The nanobody covers a patch of a peptidase A2 domain from a Chloroflexota bacterium, built mostly of β-strands that mix charged and hydrophobic side chains. Every structure here is computed, and every verdict on binding comes from a predicted interface rather than a measurement.

Target: MGRPRVRVAVRLPSLGEETIVDFVVDTGADRTLIHGRDRSRFASEAVRTGSGLAARARVSGISGTPAPYAVEDAEYIFEEDDGALWSLAGDVHVALDVAAPGVPSLLGRDVLDRVLFCISAEEITLEW

Starting nanobody: QVQLQESGGGLVQAGGSLRLSCAASGGTLSNYPVGWFRQAPGKEREFVAASSWAGALRYYADSVRGRFTISRDNAKNTVYLEMNSLKPEDTAVYYCAANPRLEGPYRNPENYDFWGQGTQVTVSS

Structure prediction before any mutation:
Amino acid sequence: MGRPRVRVAVRLPSLGEETIVDFVVDTGADRTLIHGRDRSRFASEAVRTGSGLAARARVSGISGTPAPYAVEDAEYIFEEDDGALWSLAGDVHVALDVAAPGVPSLLGRDVLDRVLFCISAEEITLEW
Amino acid sequence: QVQLQESGGGLVQAGGSLRLSCAASGGTLSNYPVGWFRQAPGKEREFVAASSWAGALRYYADSVRGRFTISRDNAKNTVYLEMNSLKPEDTAVYYCAANPRLEGPYRNPENYDFWGQGTQVTVSS
Repeated sequence: MGRPRVRVAVRLPSLGEETIVDFVVDTGADRTLIHGRDRSRFASEAVRTGSGLAARARVSGISGTPAPYAVEDAEYIFEEDDGALWSLAGDVHVALDVAAPGVPSLLGRDVLDRVLFCISAEEITLEW
Repeated sequence: QVQLQESGGGLVQAGGSLRLSCAASGGTLSNYPVGWFRQAPGKEREFVAASSWAGALRYYADSVRGRFTISRDNAKNTVYLEMNSLKPEDTAVYYCAANPRLEGPYRNPENYDFWGQGTQVTVSS
């Protein structure tokens, strides 16, 4: 009924930060993206403002115009329906443009392809 | 390299409470997911509880849900397991474990690289 959403804890190990992100599941997105509203949930000002982030990329968003993103090492922690936890490591693209329109955070194929494989092996179910 | 030391075990009557501590040295626990496991004589080590780095997510075995609480005190570099409404079936050696690069199920002890030496909990009826 709406777009599938999943709550995932995301940790940025180089910054020692963790927060829960309410991702839209987007099988059409190549990369997992954190956008401003979810970025503002991190405790450190460096993450909230983007000033302490380690790397940058440019990503064409919904508008088609490339926008700047930091690329951070990330750990994704998933909660199954029964409360079981499991995790995987990867990276995440964190939006640097604080003036960007209200675009939701997206869980893209870079994570989804690994999650679906692990889910089949472990009988993990994503809620959406 | 992180070293873990459990404390707080002991003998307690059924229905009683204990708080176990897992103190770390040589590393910062806020960088580690932490799990608590237990092992009774002649049994396999079983999962008790786990916490993500900042405690945003916590997971409990069904047998302890509602009775046990995992928590963190980063200022003391320590993780706790509060155990309430203890039963004789909770009698075991309790271990804390950590892995800064944990991938896979948190309930699987093979996913944890660093282990404490254990603390005995004995619940009498």

Numbering runs sequentially along each chain, not by an antibody scheme. The binder's CDR1 meets target Arg11, CDR2 gathers around target Glu18, and CDR3 runs along target Leu85 to Ala89. Every edit is to the binder and is made on the reference, the best design so far.

The thing to know about p.Leu102Ile, in CDR3, is that it leaves predicted binding about the same, so the reference stays. Either residue hydrogen-bonds to target Ser87 through its backbone. Binder Arg101 gains contact with target Glu75, while binder Glu103 stops packing against Ala89.

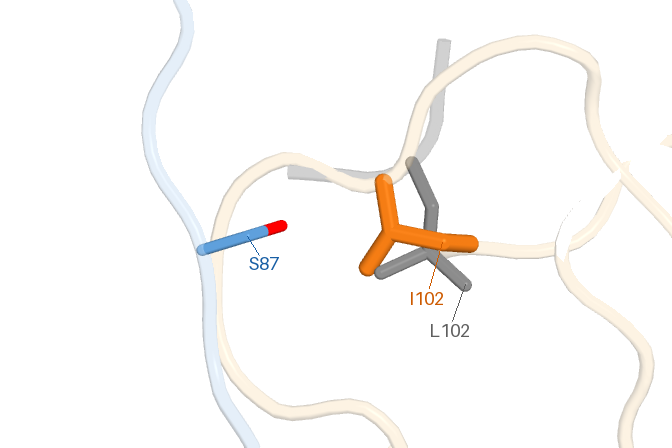
Here p.Leu102Ile sits beside target Ser87, with the old side chain gray, the new one orange and target residues blue. In every panel, a dashed line is a polar contact in that particular model; the discussion ignores those that don't recur across predictions.

The p.Ser52Thr design, in CDR2, is predicted to be about as able to bind, and is not kept. Threonine preserves the hydrogen bond to target Glu18 and reaches Ile77, presumably with its extra methyl, for no clear benefit.

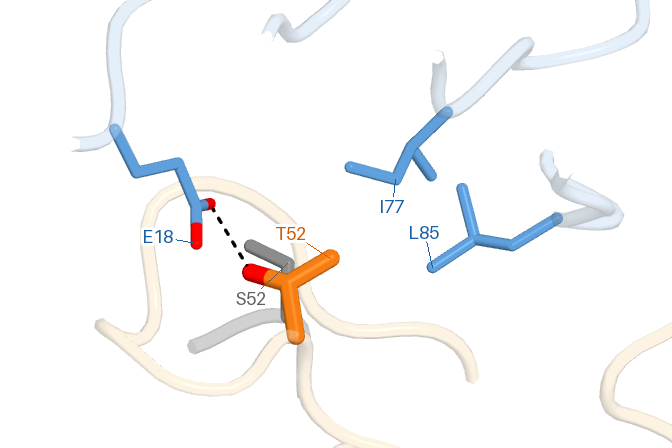
The edit p.Ser52Thr with target Glu18, Ile77 and Leu85.

Set p.Leu102Asn against the reference, and the predicted advantage goes heavily to the reference. The binder no longer docks convincingly. Leucine's backbone bond to target Ser87 doesn't explain that, but since isoleucine is tolerated, I infer that the position prefers a hydrophobic side chain.

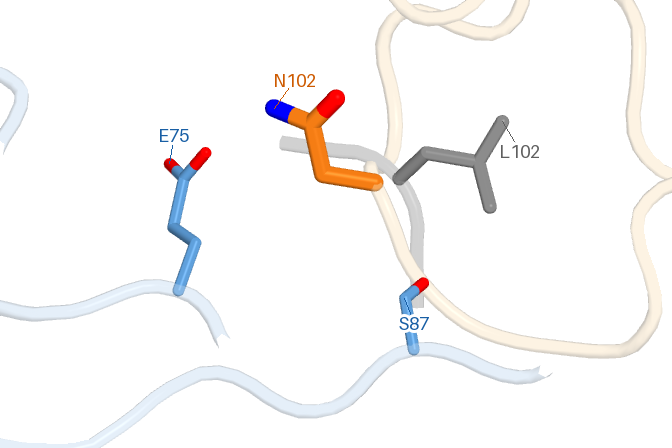
The edit p.Leu102Asn with target Glu75 and Ser87.

I'd call p.Trp53Gln, p.Ala56Lys and p.Leu57Phe together a predicted loser, with no reliable placement. In the reference, Trp53 lies against target Arg11, Glu18 and Glu75, Ala56 against Glu18, and Leu57 against Ala9, Ile77 and Leu85. Any of these CDR2 edits could be responsible.

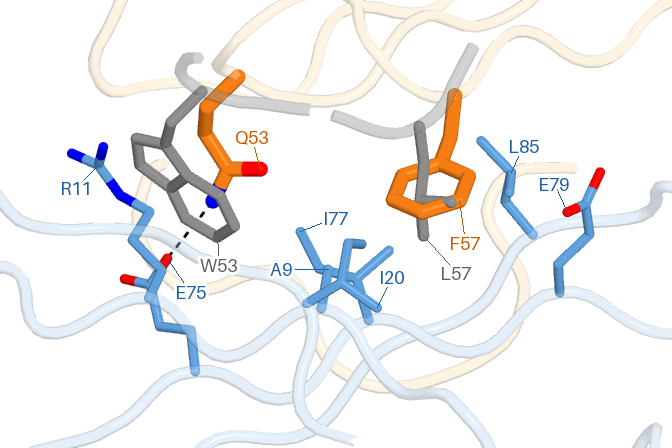
The edits p.Leu57Phe and p.Trp53Gln, with target residues including Ala9, Arg11, Ile77 and Leu85.

The combination of p.Trp53Val, p.Glu103Phe and p.Tyr106Phe greatly weakens the modelled interaction, leaving the binder's position uncertain. It removes the large ring at 53, the glutamate that hydrogen-bonds to the backbone of target Ala89, and the hydroxyl of a tyrosine resting against Leu85 and Trp86. I can't separate those effects.

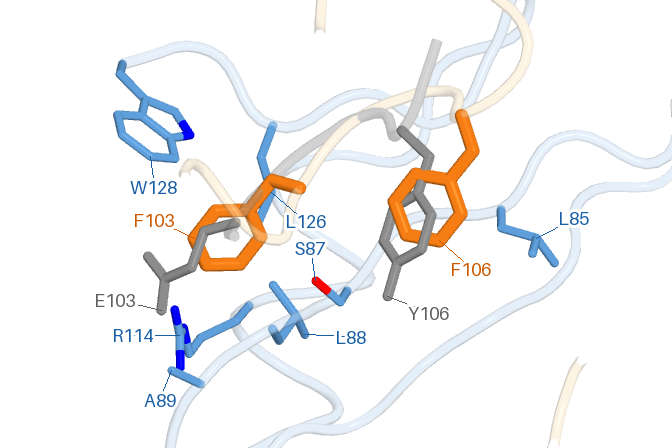
The edits p.Glu103Phe and p.Tyr106Phe, with target residues including Leu85, Ala89 and Arg114.

With p.Leu57Gln alone, the binder is expected to be less able to bind, and no dependable complex emerges. Target Ala9, Ile77 and Leu85 form a greasy patch that suits leucine and probably offers a polar amide little.

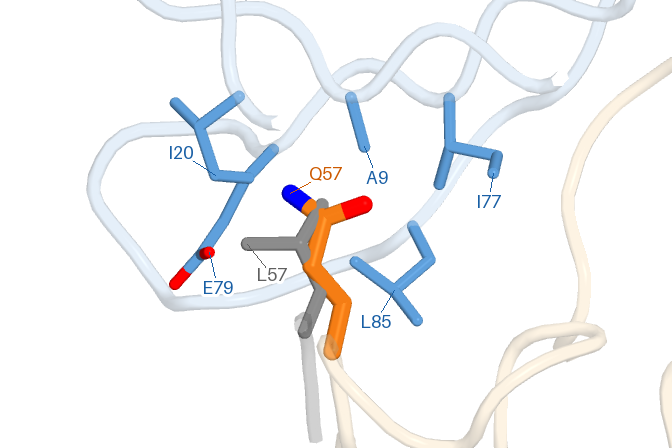
The edit p.Leu57Gln, with target residues including Ala9, Ile77 and Leu85.

Comparing p.Ser52Thr, p.Ala54Leu and p.Ala56Val with the reference, the predicted advantage goes to the new design, which becomes the reference. Thr52 again reaches target Ile77. Where the alanines touched only Glu18, Leu54 adds Glu17 and Val56 adds Ile20, though it gives up a backbone bond to Glu18. Thr52 alone was a tie, so the wider nonpolar coverage at 54 and 56 plausibly helps, but neither is tested alone.

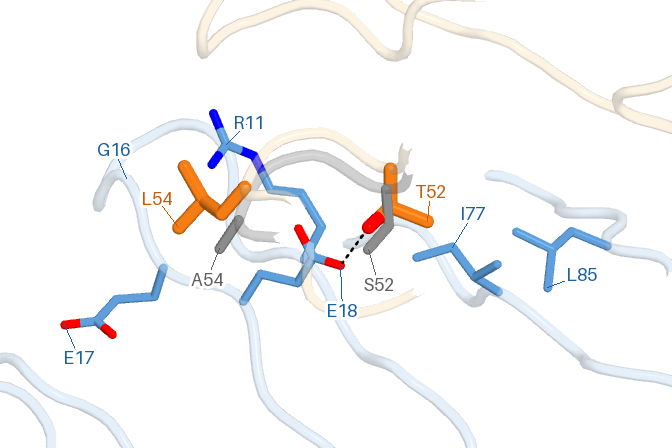
The edits p.Ala54Leu and p.Ser52Thr, with target residues including Glu17, Glu18 and Ile77.

I'd call the CDR3 set p.Leu102Phe, p.Gly104Asn and p.Arg107Gln a heavy loser in the prediction, with no trustworthy docking. In the reference, the backbones of Leu102 and Gly104 bond to target Ser87, while Arg107 only grazes Ala84. Disturbing that close backbone approach is a plausible cause, though this design can't isolate it.

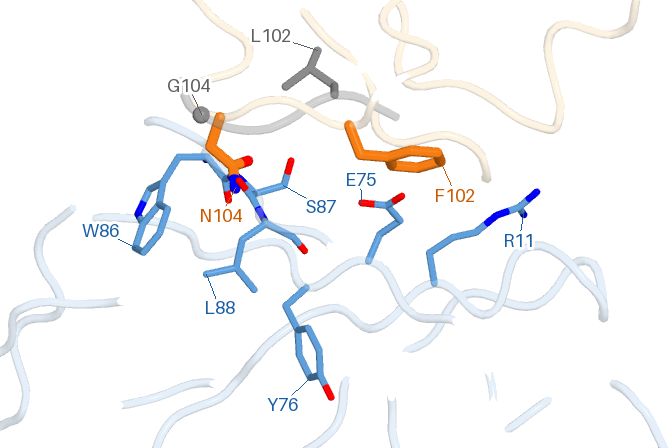
The edits p.Gly104Asn and p.Leu102Phe, laid onto the earlier design's pose near target Glu75, Trp86 and Ser87.

The thing about p.Tyr106Trp is that it weakens the predicted interaction. The backbone pairing with target Leu85 survives, as does packing against Ile77 and Leu85, but the ring trades Trp86 for Ser87, and binder Thr52 loses Ile77. The larger indole may fit less comfortably next to CDR2.

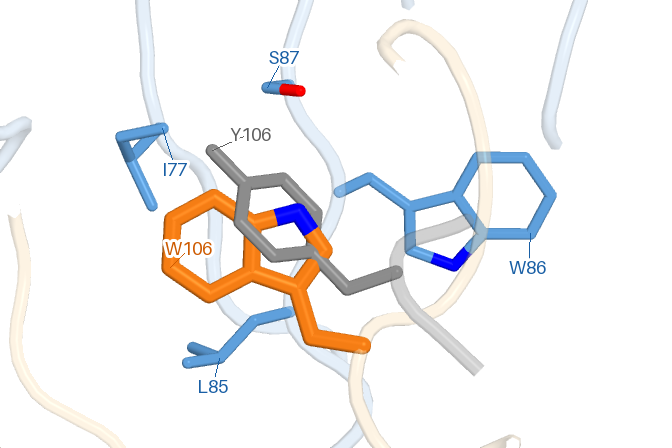
The edit p.Tyr106Trp with target Ile77, Leu85, Trp86 and Ser87.

The design with p.Leu54Lys, p.Val56Arg and p.Gly104Glu is predicted to be far less able to bind, and finds no convincing seat. Positive charges near target Glu17 and Glu18 look attractive on paper, but they replace nonpolar contacts, and the glycine paired with Ser87 goes at the same time. The blame can't be apportioned.

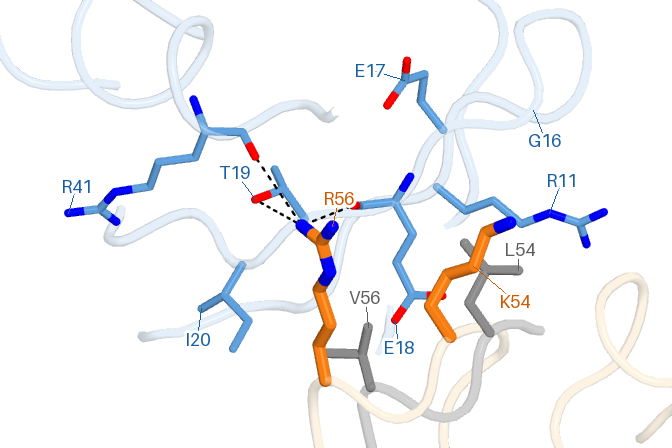
The edits p.Val56Arg and p.Leu54Lys, with target residues including Glu17, Glu18 and Ile20.

Put p.Trp53Gly against the reference, and a large predicted advantage goes to the new design, now the reference. Glycine gives up the ring's contacts with target Arg11, Glu75 and Ile77 but keeps the backbone bond to Glu18. In CDR1, Asn31 now bonds to Arg11 through the backbone and touches Gly16, while Pro33 settles against Arg11. My reading is that the ring was holding the neighboring loop off the target.

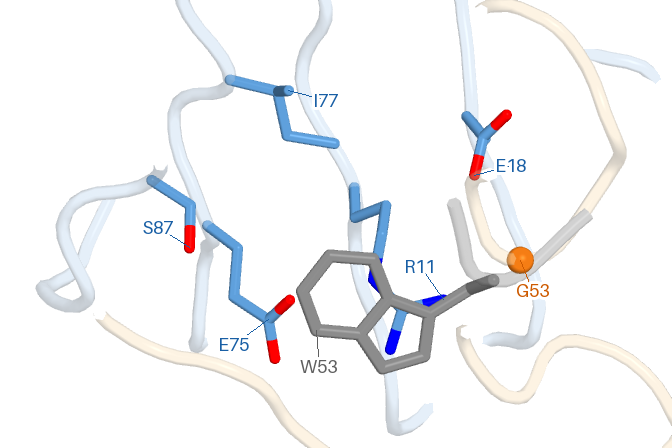
The edit p.Trp53Gly, with target residues including Arg11, Glu18, Glu75 and Ile77.

I'd call p.Gly55Arg, p.Val56Tyr and p.Arg58Asn, all in CDR2, a big predicted loser. Positions 55 and 56 lose their backbone bonds to target Glu18, Tyr56 finds no stable contact, and binder Thr52 lets go of Glu18 too. Position 58 skims Leu85 either way. Bulk probably distorts the turn around the glutamate, though no single edit is isolated.

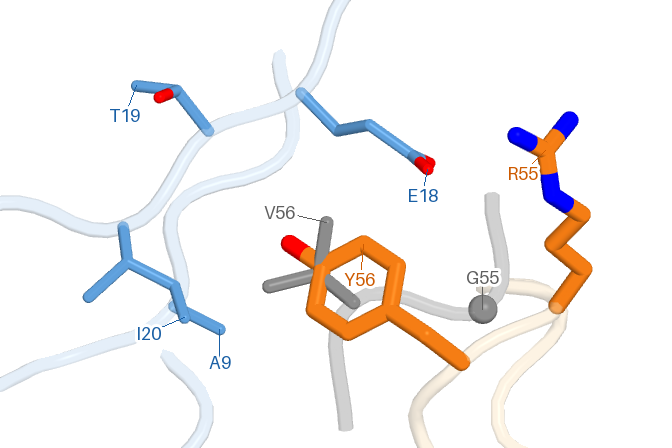
The edits p.Val56Tyr and p.Gly55Arg with target Ala9, Glu18, Thr19 and Ile20.

On its own, p.Gly104Asn sharply weakens the computed interaction, and the binder can't be placed reliably. Glycine pairs backbone to backbone with target Ser87, where a side chain may lack room or disfavor the loop's shape. That fits both earlier combinations that replace this glycine.

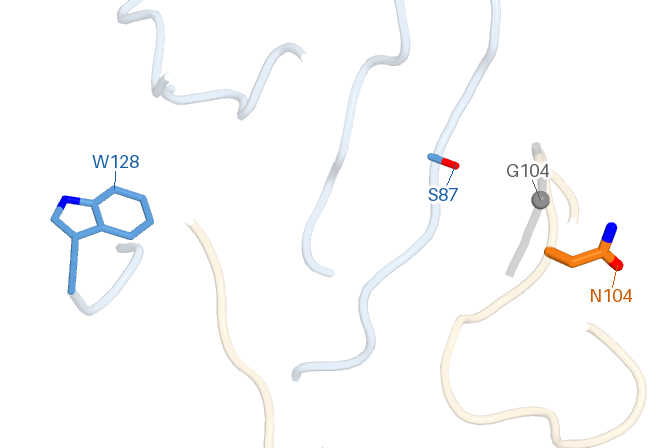
The edit p.Gly104Asn with target Ser87 and Trp128.

The p.Gly53Tyr design is expected to be less able to bind. Tyrosine recovers tryptophan's contacts with target Arg11, Glu75 and Ile77, and CDR1 returns to its earlier bonding, with Asn31 losing Gly16 and Pro33 losing Arg11. This supports the idea that a ring here obstructs a better fit.

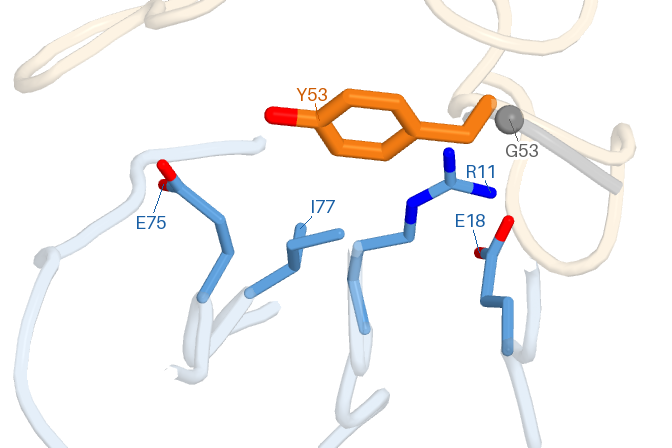
The edit p.Gly53Tyr with target Arg11, Glu18, Glu75 and Ile77.

Weighing p.Asn31Asp, p.Leu102Ile and p.Tyr106Trp against the reference, the prediction strongly favors the reference. Asp31 keeps its backbone bond to target Arg11 but loses Gly16. Ile102 swaps backbone bonds to Glu75 and Ser87 for packing, and Trp106 adds Ile77, while binder Pro33 and Pro100 both release Arg11. Trp106 already cost something alone, but the other edits may contribute.

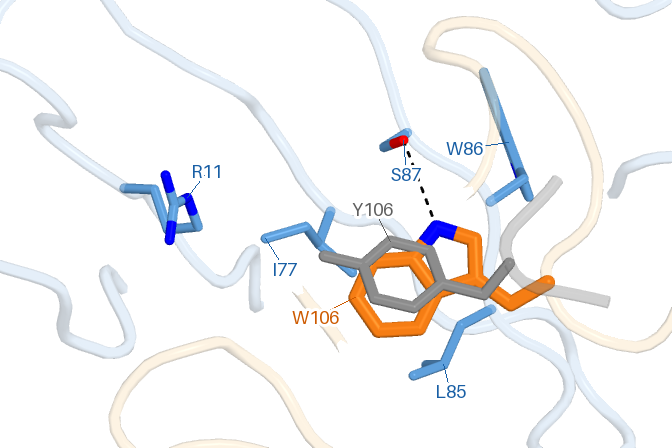
The edit p.Tyr106Trp, with target residues including Ile77, Leu85 and Trp86.

The best design overall carries p.Ser52Thr, p.Trp53Gly, p.Ala54Leu and p.Ala56Val. It is predicted to bind far better than the start, with a confidently modelled interface.

Final nanobody: QVQLQESGGGLVQAGGSLRLSCAASGGTLSNYPVGWFRQAPGKEREFVAASTGLGVLRYYADSVRGRFTISRDNAKNTVYLEMNSLKPEDTAVYYCAANPRLEGPYRNPENYDFWGQGTQVTVSS

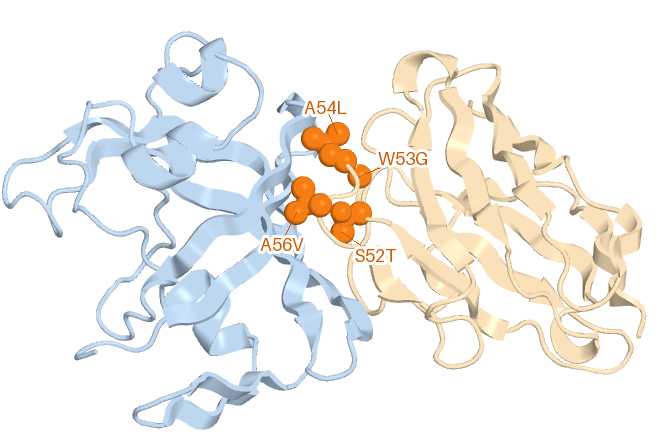
The final complex, with the target pale blue, the binder pale orange and the changed side chains as orange spheres.

The predictions favor a compact CDR2 that surrounds target Glu18 with hydrogen bonds from the Thr52 hydroxyl and the backbone of residues 53 to 56. Glycine at 53 appears to let binder Asn31 and Pro33 close around target Arg11. Aliphatic side chains suit 54, 56 and 57, covering target Glu17, Ile20, Ala9 and Leu85, with binder Tyr59 alongside on Gly83 to Leu85.

In CDR3, they favor an aliphatic residue at 102, glycine at 104 and tyrosine at 106, whose backbones bond to target Ser87 and Leu85. Binder Arg101 and Glu103 add salt bridges to target Asp73 and Arg114, though neither is tested alone. They disfavor large rings at 53, polar amides at 57, 102 and 104, tryptophan at 106 and, less certainly, bulky or charged residues at 54 to 56.